# A minibinder against Streptomyces immunity protein 53

Covering a protein surface that mixes nonpolar and charged groups is a problem of balance: a binder must bury the first without stranding the second away from water. On immunity protein 53 from an unclassified Streptomyces, the site places leucines and aromatic rings beside arginine, lysine and aspartate.

Target sequence, possibly a single domain of the protein: MTEPGPRVTVTLPGGGTTEGRLHGRRRDADGRWWYEVSIAVPAAAARPIDGEDYTAVPTALDDADGWILQARPATKVLLLHRADCWATAGRLTPATTDQAADFIKHGWAEACDVCNPDP

Starting minibinder, 83 residues: SNYRVTVEPLPVESPDDIAALIRLVDEDGNRYSVVARISPERGIELEPDEAARRLSPAELEDVEAVALLALKFFALAVHYARQ

All structures and outcomes here come from calculation, and none was measured in the laboratory. The binder meets the target mainly through its second helix, helix 2. Each trial mutates the best design so far, called the parent.

## The two ends of the binding helix

Trial 1 combines E45Q and E61Y. Binder E45, in strand 4, has no steady contact with the target, while E61, in helix 2, rests against target P73. The variant outperforms the starting design in silico and becomes the parent. Q45 also makes no steady contact, and Y61 stays on P73. Aromatic rings stack well on proline, which could explain the gain, although this trial does not separate the mutations.

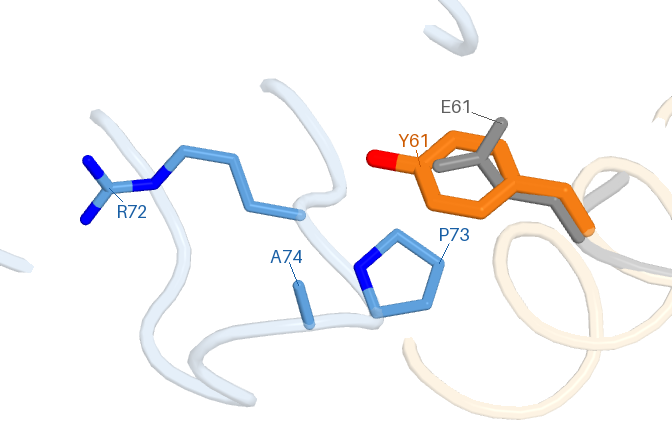
E61Y beside target R72, P73 and A74, with the old side chain gray, the new one orange and target residues blue, as in all close-ups. Each close-up shows one of several predicted models, with close polar atoms joined by dashes; the text goes by what most predictions agree on, which may be fewer bonds.

Trial 2 makes L76F farther along helix 2, where the leucine nestles among target Q99, D102, F103 and W108. Predicted binding is much weaker, and the binder has no reliable placement. Phenylalanine is also nonpolar, but its rigid ring is probably too large for this space.

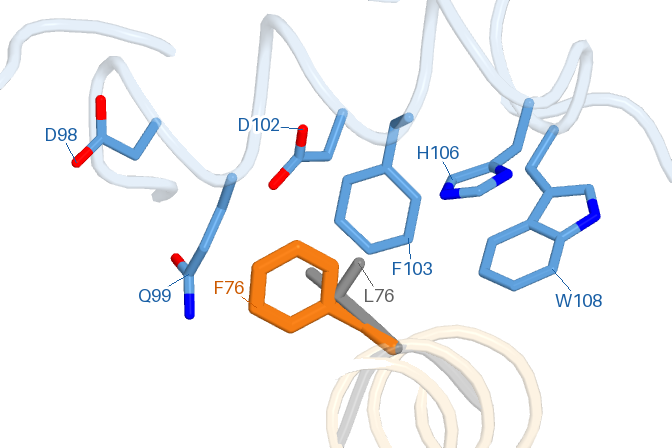
L76F, overlaid on the parent's pose, among target Q99, D102, F103 and W108.

In trial 3, Y61E restores glutamate in place of the tyrosine lying on target P73. The calculation strongly disfavors it and finds no dependable pose. Because Q45 remains, the result points to tyrosine as the useful part of trial 1, though the local contacts hardly explain so large a loss.

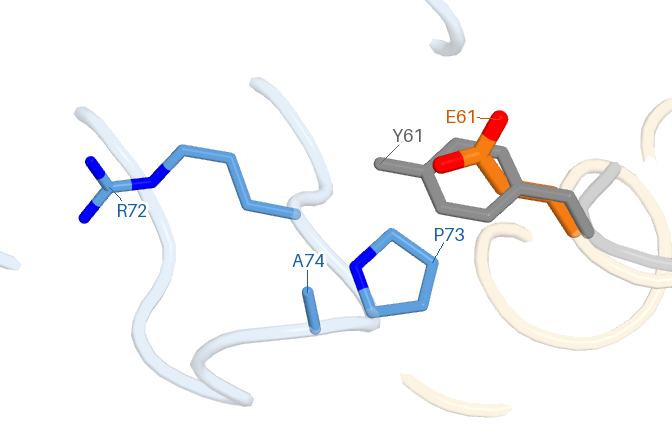
Y61E near target R72, P73 and A74.

## The nonpolar center and its borders

Trial 4 introduces L69K. Binder L69, in the middle of helix 2, contacts target A71, L78 and T93. The modelled interaction gets much weaker, leaving the pose uncertain. A likely cause is the cost of burying a charge on a largely nonpolar patch, close to the positive target R91.

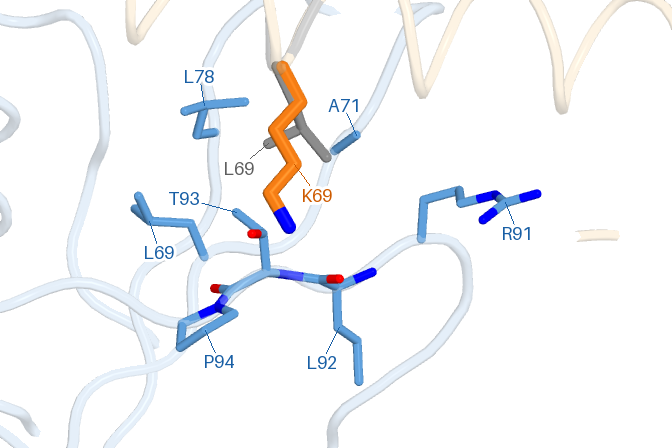
L69K, overlaid on the parent's pose, facing target A71, L78, R91 and T93.

Trial 5 pairs L69M with F73L. The binder's L69 covers that same patch, and its F73, one turn along, touches the target's own L69 as well as T93, Q99 and F103. This variant underperforms badly in silico and cannot be placed with confidence. Both replacements are nonpolar, so shape may matter as well as hydrophobicity, but neither can be blamed individually.

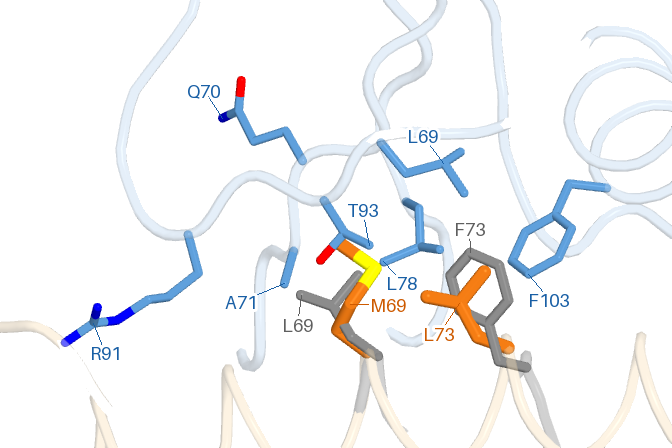
L69M and F73L with target L69, A71, L78, T93 and F103.

Trial 6 tests Y61S and L68M, changing the tyrosine on target P73 and a helix 2 leucine that leans on target K76 and L78. The pair is heavily disfavored by the calculation, and no trustworthy complex emerges. Losing the ring could suffice, given trial 3, so the effect of methionine is unknown.

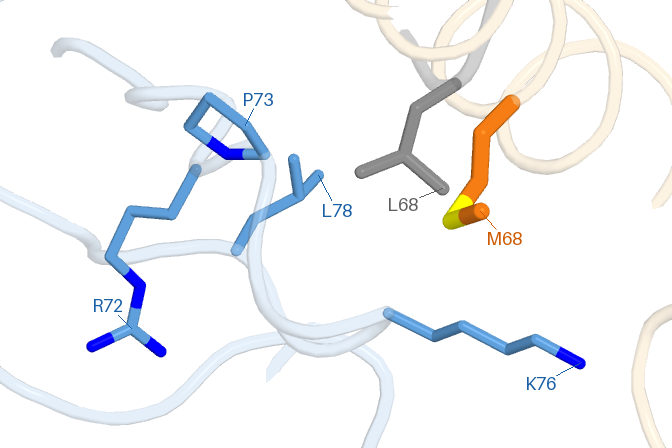
L68M near target R72, P73, K76 and L78.

Trial 7 brings together E64F, K72W and A75S, all in helix 2. Binder E64 touches target P73, and A75 touches target W108. Binder K72 lies across target L78, F103 and W108 and hydrogen-bonds to the backbone of K76 and W108. Predicted binding falls sharply, with no well-defined pose. Crowding by the new tryptophan is plausible, though either other mutation could contribute.

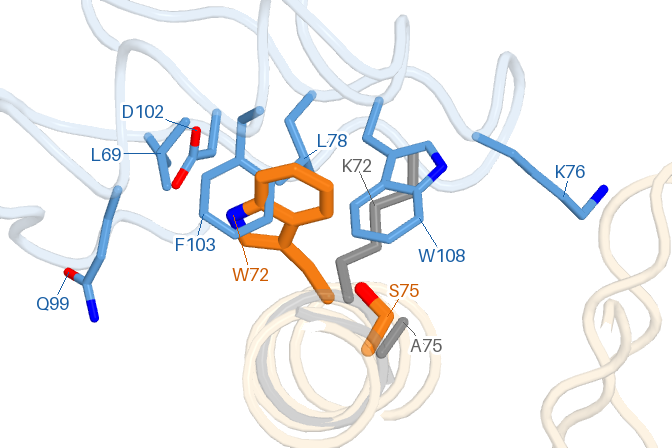
K72W and A75S, overlaid on the parent's pose, near target K76, L78, F103 and W108.

Trial 8 applies V66Y and Y80H on the same helix. The valine sits against target R91, and the tyrosine contacts and hydrogen-bonds to target D102. The modelled interaction is far weaker, and the binder's position is unresolved. Tyrosine may be too bulky at 66, or histidine too short to reach D102.

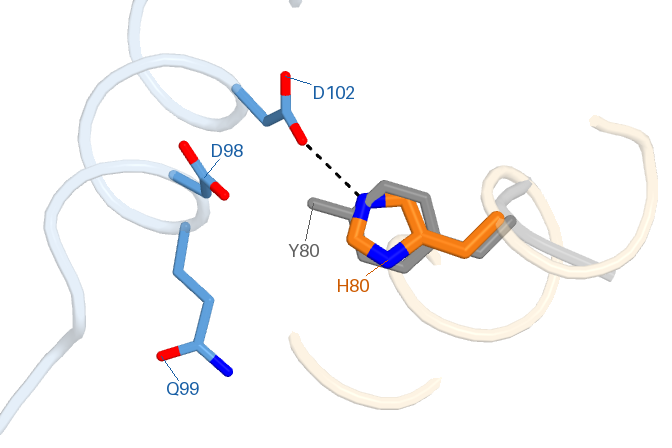
Y80H beside target D98, Q99 and D102.

## Around target W108 and L78

Trial 9 comprises N2H, A75T and L76G. Binder N2, in the N-terminal loop, only grazes target R91, A75 meets W108, and L76 fills the space among Q99, D102, F103 and W108. In silico the variant underperforms by a wide margin and lacks a credible pose. Glycine removes a well-packed side chain and tends to destabilize helices, making it the leading suspect, though an unproven one.

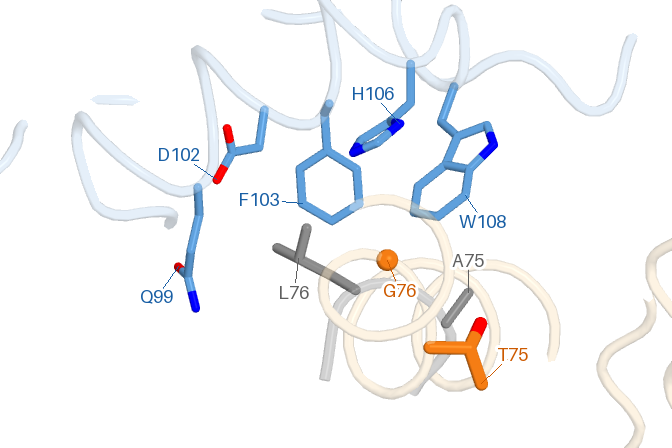
L76G and A75T, overlaid on the parent's pose, with target Q99, D102, F103, H106 and W108.

Trial 10 makes A75E alone, replacing the methyl group that touches target W108. Predicted binding is stronger, and E75 is carried forward. The glutamate still contacts W108, and binder H79 gains a hydrogen bond to target H106. Meanwhile, binder K72 loses its hydrogen bonds to the target backbone, and F73 parts from target Q99. Glutamate may lay its methylene groups on the ring while keeping its charge in water, but these mixed changes do not clearly explain the gain.

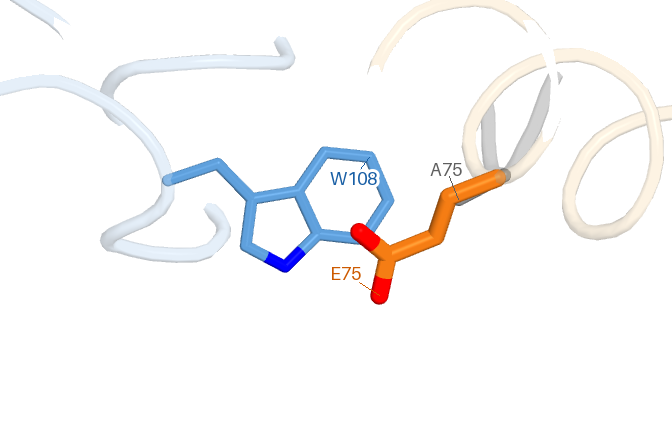
A75E next to target W108.

Trial 11 combines D62E, L68Y and L69Q. Binder D62, in helix 2, forms a salt bridge with target R91. In this parent, binder L68 touches target A71, K76 and L78, and binder L69 touches A71, L78, R91 and T93. The calculation strongly disfavors the set and gives no reliable binding geometry. D62E keeps the charge, so the added bulk at 68 and polarity at 69 seem the likelier causes.

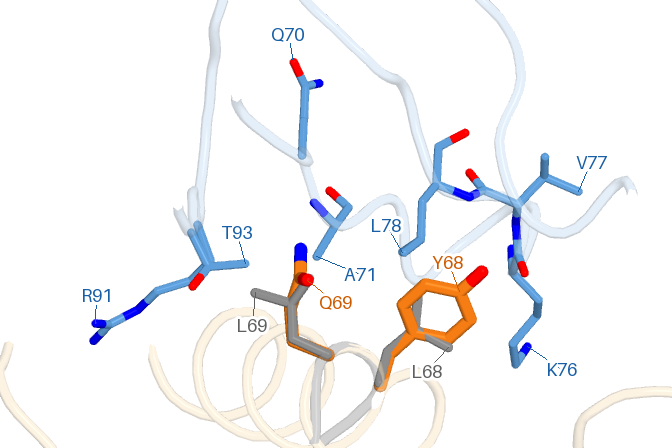
L68Y and L69Q, overlaid on the parent's pose, near target A71, K76, L78, R91 and T93.

In trial 12, E75F exchanges the glutamate against target W108 for an aromatic residue. The modelled interaction weakens greatly, and the pose becomes doubtful. Although two rings can stack, there may be no room for that arrangement here.

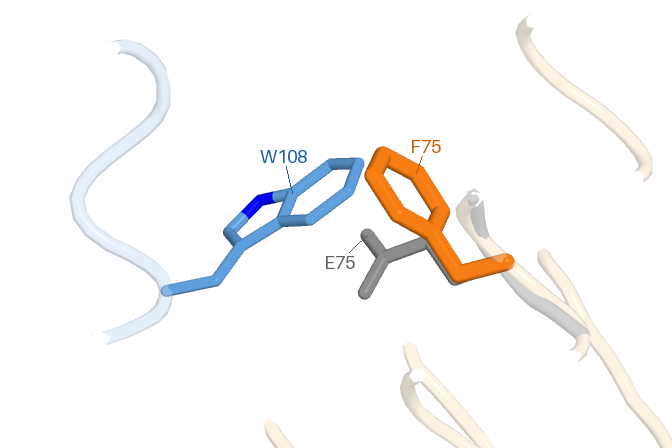
E75F, overlaid on the parent's pose, beside target W108.

Trial 13 introduces S1P, E64D and E75I. The binder's S1 makes a backbone hydrogen bond with target R91, E64 rests on P73, and E75 on W108. Predicted binding is far weaker, with no convincing placement. Proline alters the terminal backbone, and aspartate and isoleucine suit a helix less well than glutamate, so any of them could be responsible.

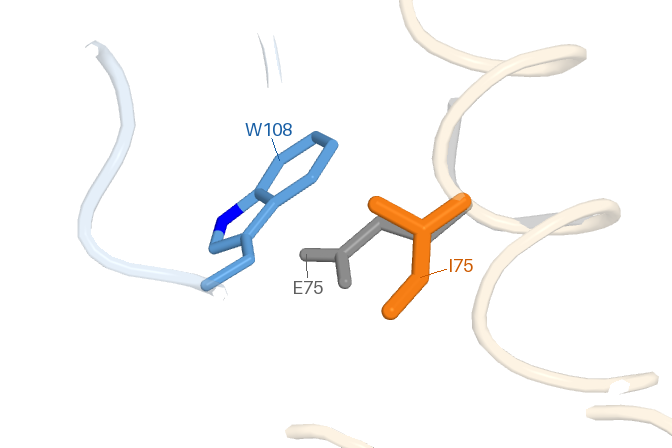
E75I, overlaid on the parent's pose, beside target W108.

Trial 14 isolates L69Q, at the binder leucine contacting target A71, L78, R91 and T93. It underperforms severely in silico, and no pose can be trusted. This mutation could therefore account for trial 11 by itself. Since neutral glutamine fares poorly just as lysine does, the position appears to need nonpolar packing, beyond simply avoiding a charge.

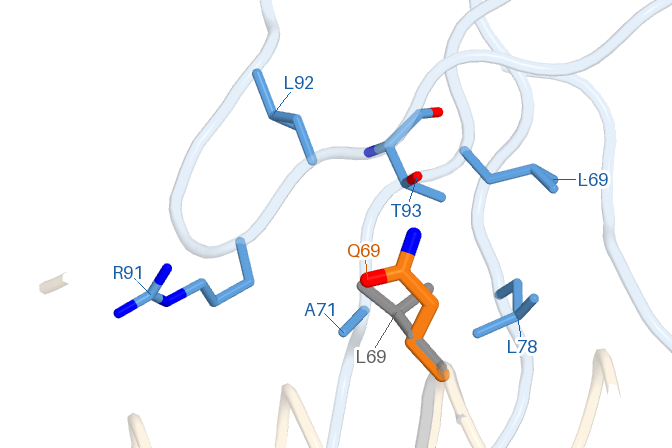
L69Q, overlaid on the parent's pose, facing target A71, L78, R91 and T93.

Trial 15 makes the neighboring mutation L68Q, where leucine meets target A71, K76 and L78. The modelled interaction gets weaker, though less drastically. Q68 hydrogen-bonds to the backbone of target R72 and T75 and touches R72 and L78, but no longer A71 or K76. Binder L46 also loses contact with target K76. The new bonds apparently do not repay the lost packing and the cost of taking an amide out of water.

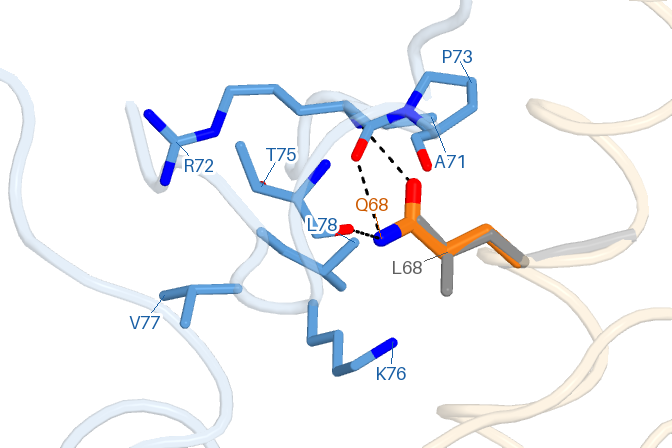
L68Q with target A71, R72, T75, K76 and L78.

Trial 16 joins Y61E, K72A and E75L. Binder Y61 lies on target P73, K72 spans L78, F103 and W108, and E75 touches W108. The combination is strongly disfavored by the calculation. E61 and L75 keep their partners, but A72 reaches only F103. Binder L68 gains contact with target P73, while binder Y3 and D62 lose their packing against target R91, and binder L69 leaves target L78. Alanine probably underfills the site, although Y61E was already costly alone.

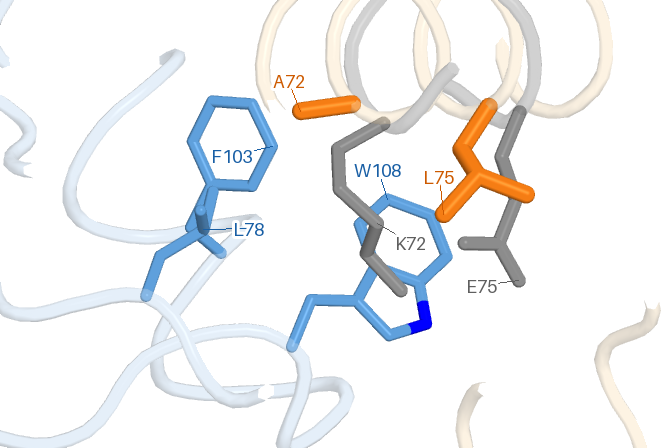
K72A and E75L near target L78, F103 and W108.

## The binder's strands and the adjoining helix face

Trial 17 tests A36G in strand 3, at a residue with no steady target contact. Predicted binding is essentially unchanged, and the parent is retained. Glycine makes no lasting contact either, consistent with a position outside the interface.

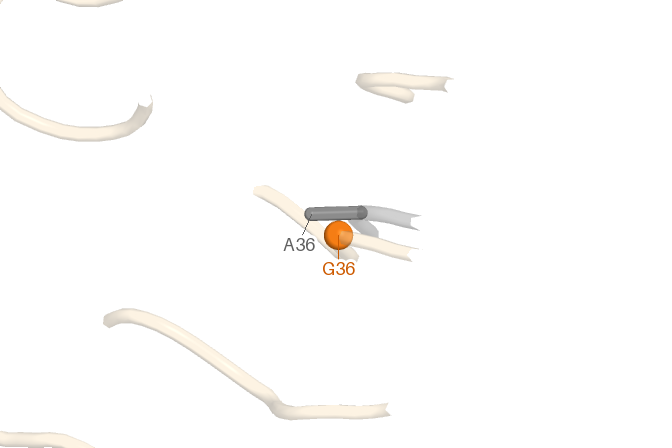
A36G, with no target residue close enough to be drawn.

Trial 18 combines I44T, K72L and E75A. Binder I44, in strand 4, touches target K76, while K72 lies across L78, F103 and W108, and E75 meets W108. The variant outperforms the parent in silico by a large margin, and all three mutations are kept. Each new residue retains its predecessor's partners, and binder I38 in strand 3 now reaches target W108. Binder H79 loses its hydrogen bond to target H106, and binder L69 no longer touches target R91.

Leucine plausibly suits the nonpolar site at 72 because it carries no charge and is intermediate in size between alanine and tryptophan. The parent's lysine had also already lost its backbone hydrogen bonds. No variant isolates K72L, however, so the gain belongs to the three mutations together.

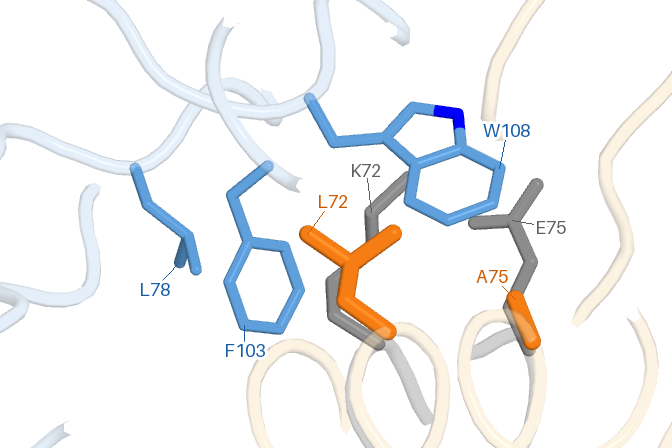
K72L and E75A with target L78, F103 and W108.

## The resulting interface

The trial 18 design is the best overall, with a confidently modelled interface and much stronger predicted binding than the start. It carries I44T, E45Q, E61Y and K72L, with position 75 back at alanine.

Final sequence: SNYRVTVEPLPVESPDDIAALIRLVDEDGNRYSVVARISPERGTQLEPDEAARRLSPAELYDVEAVALLALLFFALAVHYARQ

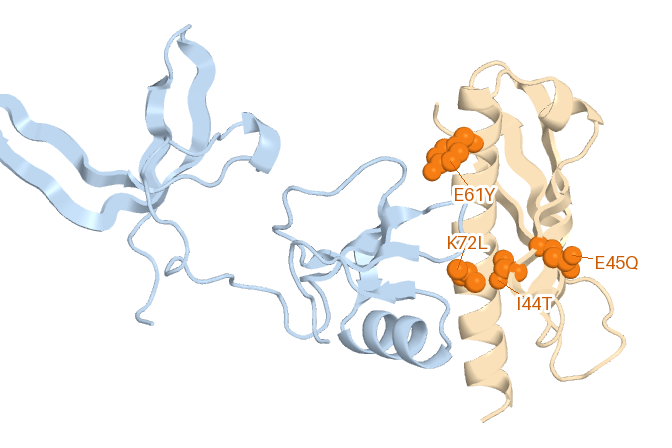
The final complex, with the target pale blue, the binder pale orange and side chains that differ from the start as orange spheres.

## What the predictions favor

The predictions favor a closely fitted nonpolar stripe along helix 2. Binder L68 and L69 cover the patch around target L78, while binder L72, F73 and L76 gather around target F103, with L72 and L76 also touching W108. The single mutations support leucine at 68, 69 and 76 and tyrosine at 61, against target P73. Support for L72 and F73 comes only from combined mutations.

At the edges, the best model keeps the salt bridge from binder D62 to target R91 and the hydrogen bond from binder Y80 to target D102, though neither was tested alone. Position 75, beside target W108, accommodates alanine or glutamate. The calculations argue against lysine or glutamine at 69, glutamine at 68, phenylalanine at 75 or 76, and glutamate in place of Y61.